Target, the ferredoxin subunit of a non-heme iron oxygenase from Alphaproteobacteria: MALTGNWVRVAAIDEIAAGSALGVTVGDLNLAIYHLDDGRVFCTDNICTHAFALLTDGWMEGTTIECPLHAGQFDVCTGKGLGAPIEEDLKSFPVRVEGGEIMVEIAN

Starting binder, a 67-residue minibinder: GRRERAQERLEEEGGFGREDYEEFLRRTKRRLRRKYGDRYSDREYERLAERRFEEIKRRVAERLLRQ

Computed backbone of the complex, before any changes:
Amino acid sequence: MALTGNWVRVAAIDEIAAGSALGVTVGDLNLAIYHLDDGRVFCTDNICTHAFALLTDGWMEGTTIECPLHAGQFDVCTGKGLGAPIEEDLKSFPVRVEGGEIMVEIAN
Amino acid sequence: GRRERAQERLEEEGGFGREDYEEFLRRTKRRLRRKYGDRYSDREYERLAERRFEEIKRRVAERLLRQ
Repeated sequence: MALTGNWVRVAAIDEIAAGSALGVTVGDLNLAIYHLDDGRVFCTDNICTHAFALLTDGWMEGTTIECPLHAGQFDVCTGKGLGAPIEEDLKSFPVRVEGGEIMVEIAN
Repeated sequence: GRRERAQERLEEEGGFGREDYEEFLRRTKRRLRRKYGDRYSDREYERLAERRFEEIKRRVAERLLRQ
């Protein structure tokens, strides 16, 4: 029993090329799933905290995701905003990859 | 109160003007050119950036309508 919380399967890892991100909807949540070049996988809210744009419509480089409209930047590993115009961090979610499936823990 | 603060927030968030659009085009063209190099002309990169903006605008509008 590797999983004990509210873990939700959101995607297969091979659906997301390395260096790319995928937007998924789980209930009312809009999540961004990042598959880094080094193989690590992270998850944050997909809605930029500065505007209503989706982060997965923007640009990822290394561990930085840039919002498409106002170029706000976040660290995908932590959700932390990386300067102006960002004033609020993204919520990040625990991720596990098991059997090629990406699982995200959704807390109440 | 809360209604007044919400209106101020919406007005601030709705302030995507001409200068913001021009900056979006410049950034997007730069990113696409860095990715694809000399594959496209400047006019083609501009058209690609304009198309991307329309797609983003559509998705934002759809999300706002569903709230």

The site comprised target loops bearing Ile47, Phe52, Leu54, Pro68, Leu69 and His70, flanked by Trp59 and the acidic Asp57, Glu61 and Glu66. The binder met it with a loop and its second and third helices. Every structure and binding outcome described here was computed rather than measured.

The first mutant combined F16Y, R52A and F53W. Binder Phe16 had rested on target Leu69 and His70, Arg52 on Trp59 and the Asp57 backbone, and Phe53 on Leu69. It underperformed the starting design in silico. No reliable pose emerged, leaving the cause unresolved.

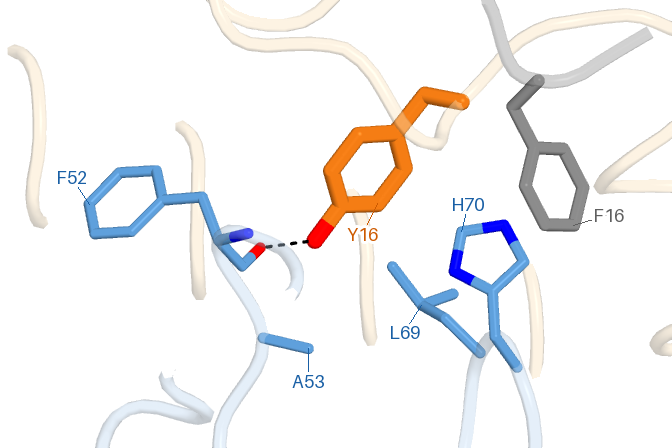
F16Y near target Phe52, Leu69 and His70, with the old side chain gray, the new one orange and target residues blue. Dashes in these pictures mark polar contacts in a single prediction; the description keeps to bonds found in a majority of the models.

R31E, R59K and R63K replaced binder arginines: Arg31 had lain against target Trp59 and paired with Glu61 and Glu66, Arg59 had paired with Asp57, and Arg63 had touched Ile47. The calculation disfavored this mutant. Its placement was uncertain, but a new carboxylate facing the target's glutamates would plausibly be repelled.

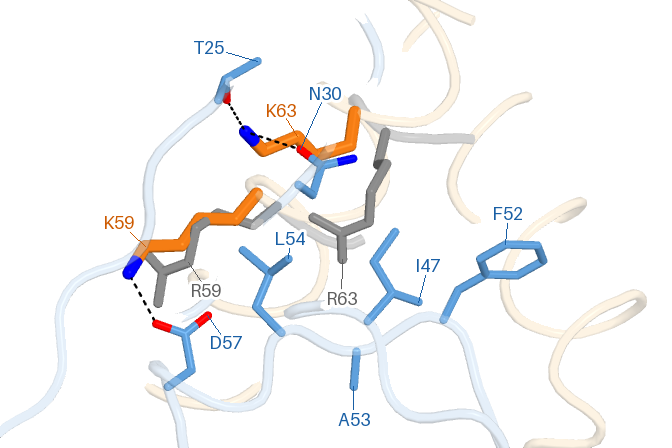
R63K and R59K near target Ile47, Leu54 and Asp57.

F16Y, beside target Leu69 and His70, was next joined by L32V and Q67F. Binder Leu32 had contacted target Trp59, while Gln67 only grazed Phe52. The mutant ranked worse, with no dependable pose to explain why.

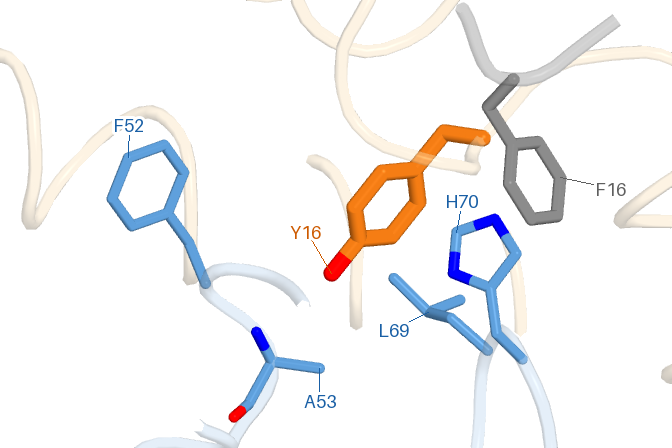
F16Y laid onto the earlier design's pose, near target Leu69 and His70.

Another mutant paired F16Y with G14K, at a loop position without steady contact, and R63L, where arginine had touched target Ile47. This combination was predicted to boost binding and became the working design. Binder Tyr16 kept the phenylalanine's packing and added a hydrogen bond to the target Leu69 backbone. Leu63 settled against target Phe52 and Leu54, and Lys14 brushed Phe52. The added hydrogen bond and a nonpolar side chain on a nonpolar patch were both plausible contributors.

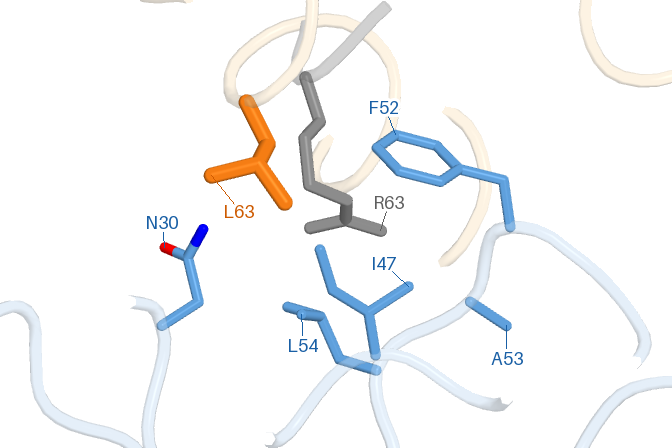
R63L near target Ile47, Phe52 and Leu54.

K14L and R31M altered the binder's light touch on target Phe52 and its salt bridges to Glu61 and Glu66. The ranking was essentially unchanged, and neither was adopted. Binder Leu14 met target Ala51, and Met31 still covered Trp59. Binder Arg27 picked up a salt bridge to target Glu66, perhaps offsetting those lost.

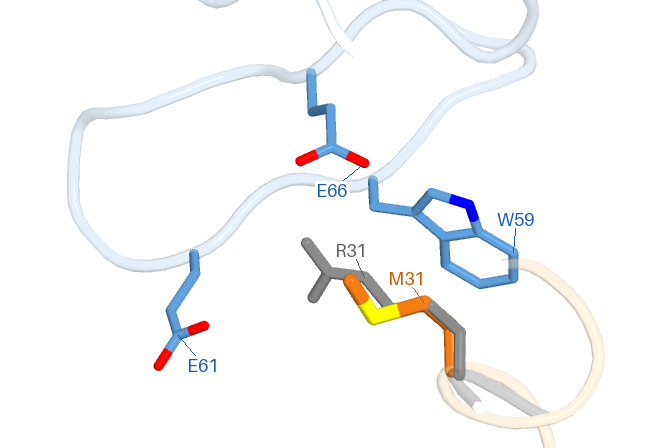
R31M near target Trp59, Glu61 and Glu66.

K14Y, R52M and R59K changed binder residues that had, respectively, grazed target Phe52, lain on Trp59, and contacted Leu54 while pairing with Asp57. The mutant tied with the working design, which was retained. Binder Tyr14 rested on target Phe52, Met52 stayed on Trp59, and Lys59 preserved the salt bridge, suggesting that the replacements largely filled the same roles.

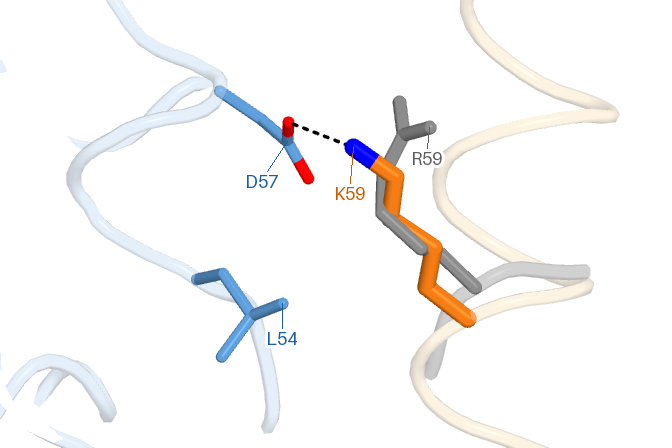
R59K beside target Leu54 and Asp57.

V60M, L64K and Q67N addressed the end of the third helix, where binder Val60 and Leu64 leaned on target Phe52 and Gln67 skimmed it. The calculation showed no preference, so the working design stood. Binder Met60 reached target Phe52 and Ala53, while Asn67 had no steady partner. Lys64 still met target Phe52, presumably through its hydrocarbon stem.

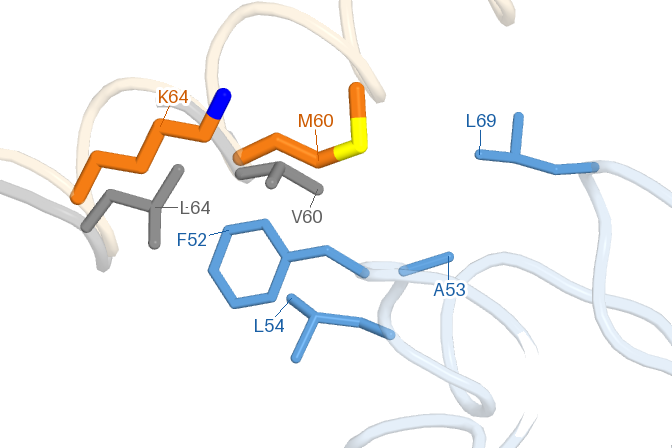
V60M and L64K near target Phe52 and Ala53.

L10Q, Y16I and F24V followed. Binder Leu10 had no steady partner, Tyr16 engaged target Leu69 and His70, and Phe24 lay on Pro68. These mutations were predicted to diminish binding. Binder Ile16 and Val24 touched only target Leu69, and the position 16 hydrogen bond disappeared. The smaller side chains probably covered this loop less well than aromatic rings had.

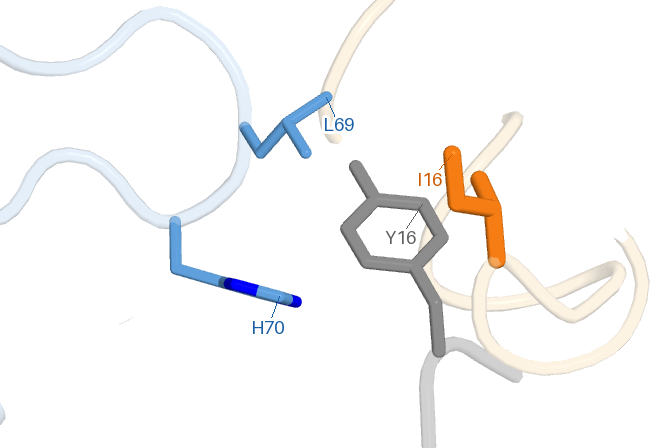
Y16I near target Leu69 and His70.

K14R, R52N and L63Y replaced binder residues lying, in turn, near target Phe52, on Trp59, and across Phe52 and Leu54. The mutant ranked far worse. It lacked a trustworthy pose, so crowding by binder Tyr63 and poorer coverage of target Trp59 remained conjectures.

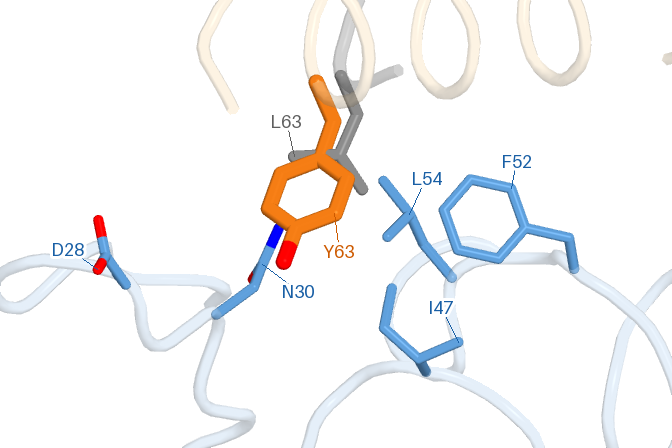
L63Y near target Ile47, Phe52 and Leu54.

Y16F, R31S and F53N removed the binder hydroxyl directed at target Leu69, the arginine serving Trp59, Glu61 and Glu66, and a ring resting on Leu69. The calculation strongly disfavored them. No pose was credible, possibly because several parts of the interface had been stripped at once.

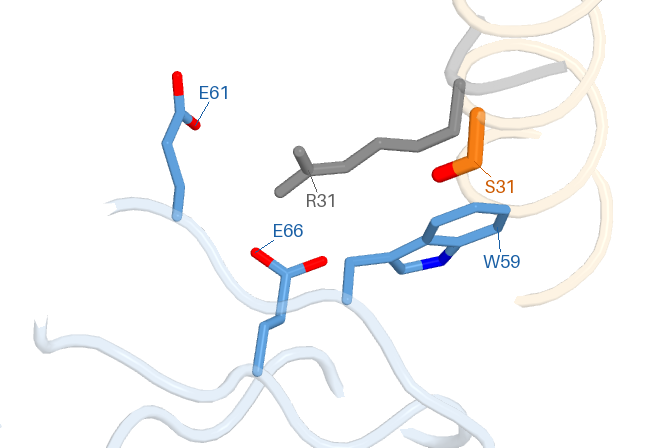
R31S laid onto the earlier design's pose, near target Trp59, Glu61 and Glu66.

Y16F was also combined with L63R and L64E. Binder Tyr16 had hydrogen-bonded to target Leu69, and both leucines had covered Phe52. This mutant underperformed by a wide margin in silico. Binder Phe16 kept its packing without the hydrogen bond, Arg63 touched target Leu54 and bonded to the Phe52 backbone, and Glu64 disengaged. Loss of the hydroxyl and of nonpolar cover for target Phe52 may both have mattered.

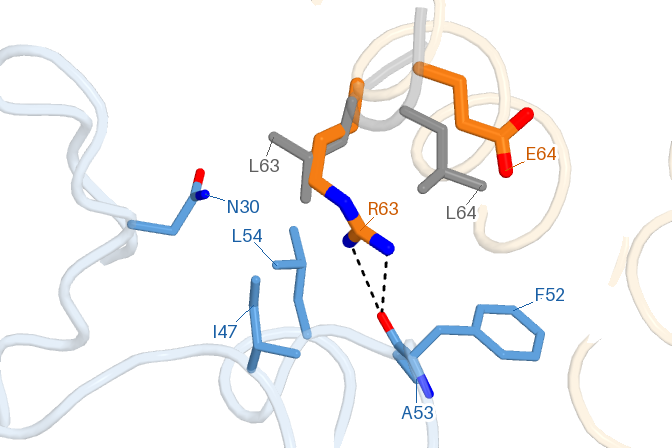
L63R and L64E near target Phe52 and Leu54.

K14Y and L32K modified the binder's contacts with target Phe52 and Trp59, respectively. Predicted binding held level, and the working design was kept. Binder Tyr14 lay on target Phe52, while Lys32 made no steady contact. Binder Phe24 now reached target Trp59, which may have compensated.

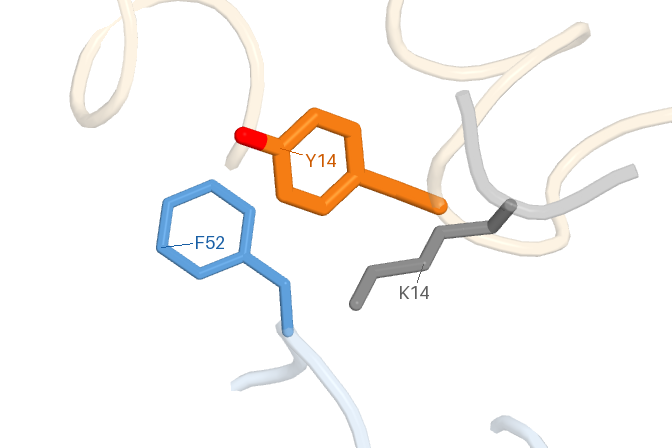
K14Y beside target Phe52, with the old binder laid onto the new pose.

R27E, F53M and R59K came next. Binder Arg27 had hydrogen-bonded to the backbone of target Pro68 and Leu69, Phe53 had touched Leu69, and Arg59 had paired with Asp57. The mutant was predicted to diminish binding sharply. Although no reliable pose was found, R27E was a reasonable suspect: glutamate cannot donate hydrogen bonds to backbone carbonyls, and target Glu66 lay nearby.

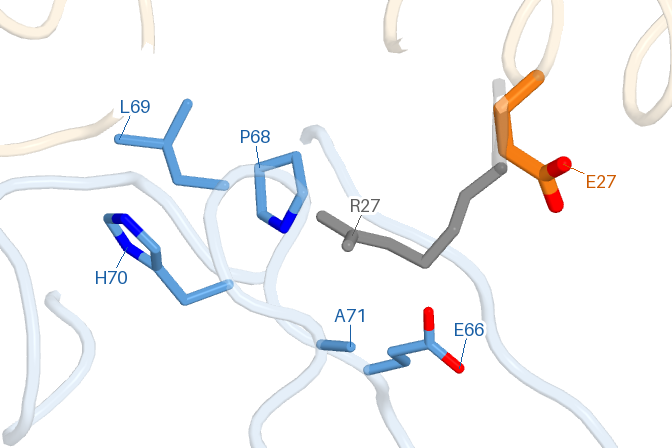
R27E near target Glu66, Pro68 and Leu69.

F53W and I56V reshaped the third helix, where binder Phe53 had met target Leu69 and Ile56 had met Asp57 and Pro68. The mutant outperformed the working design in silico and replaced it. Binder Trp53 remained on target Leu69, Val56 kept only Asp57, and Tyr16 shifted its hydrogen bond to the Phe52 backbone while leaving His70. The contacts did not explain the gain, though the smaller valine may have accommodated the larger ring.

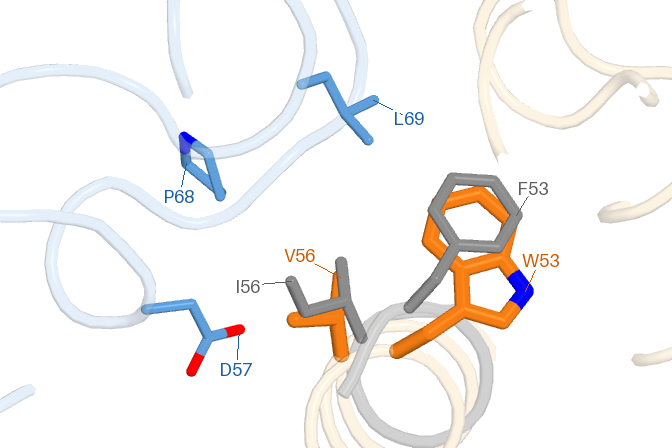
I56V and F53W near target Asp57, Pro68 and Leu69.

Y16E and R59K replaced the binder tyrosine spanning target Phe52 and Leu69 and the arginine on Leu54 and Asp57. This pair ranked far worse. Binder Lys59 reproduced the arginine's contacts, whereas Glu16 had no steady partner. Since R59K had appeared in a neutral mutant, losing the tyrosine was the likelier cause.

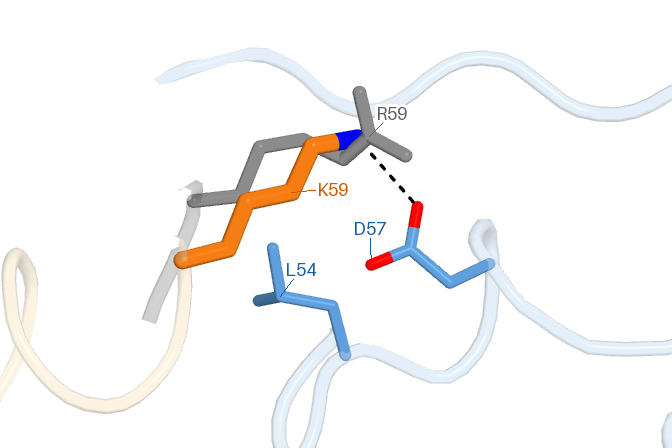
R59K beside target Leu54 and Asp57.

R9E, F24Y and R34S involved binder Arg9, which had no steady contact, Phe24 on target Pro68, and Arg34, paired with Glu61. The calculation favored this mutant, making it the working design. Binder Tyr24 stayed on target Pro68, and neither Glu9 nor Ser34 engaged the target. No new contact accounted for the improvement, but the Arg34 salt bridge was evidently dispensable here.

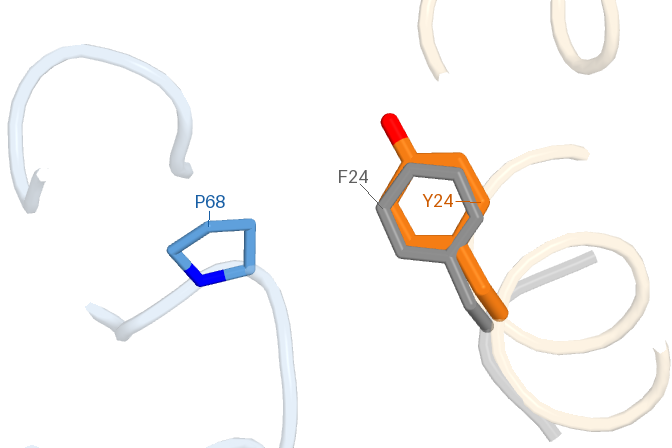
F24Y against target Pro68.

R31M and R66H replaced binder Arg31, which served target Trp59, Glu61 and Glu66, and Arg66, which hydrogen-bonded to Asn30. The mutant underperformed in silico and was set aside. Binder Met31 kept only target Trp59, and His66 lost contact. Unlike in the earlier R31M mutant, binder Arg27 gained no salt bridge, so uncompensated charge loss, the missing hydrogen bond, or both may have been responsible.

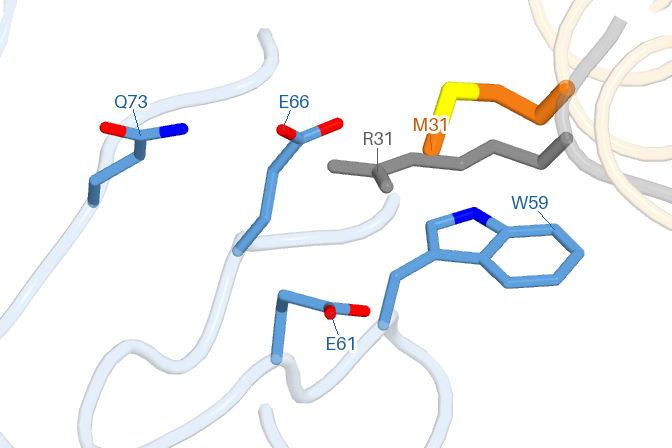
R31M near target Trp59, Glu61 and Glu66.

The best design carried R9E, G14K, F16Y, F24Y, R34S, F53W, I56V and R63L, ranked far better than the start, and had a confidently predicted interface.

Its sequence was: GRRERAQEELEEEKGYGREDYEEYLRRTKRRLRSKYGDRYSDREYERLAERRWEEVKRRVAELLLRQ

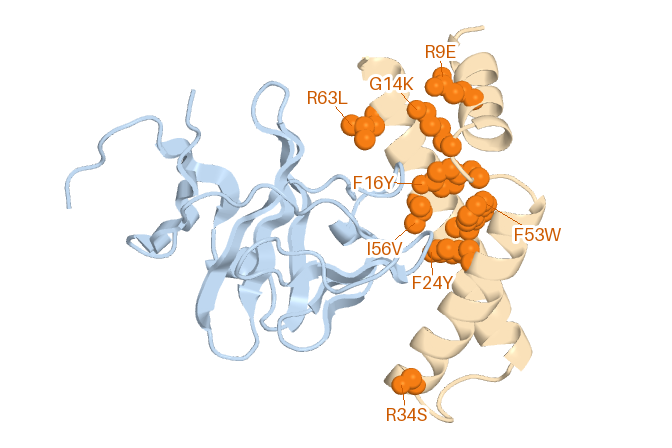
The final complex, with the target pale blue, the binder pale orange and side chains that differ from the start as orange spheres.

Overall, the predictions favored nonpolar cover for the target patch around Phe52 and Leu54, supplied chiefly by binder Val60, Leu63 and Leu64. They favored tyrosine at binder position 16, able both to pack on target Leu69 and to hydrogen-bond to the backbone, and an aromatic ring at 24 over Pro68. Binder Trp53 was favored together with Val56, although its Leu69 contact did not persist in the final model.

The polar side of the site suited long, positive side chains: binder Arg27 for the target Pro68 and Leu69 backbone, Arg31 for Trp59, Glu61 and Glu66, and arginine or lysine at 59 for Asp57. Binder Leu32 and Arg52 also covered target Trp59, and Arg66 reached Asn30. Because mutations were always tested in groups, individual assignments remained inferences. On that basis, the calculations argued against acidic residues at binder positions 16, 27, 31 and 64, short polar residues at 31, 52 and 53, and replacing Tyr16 or Leu63.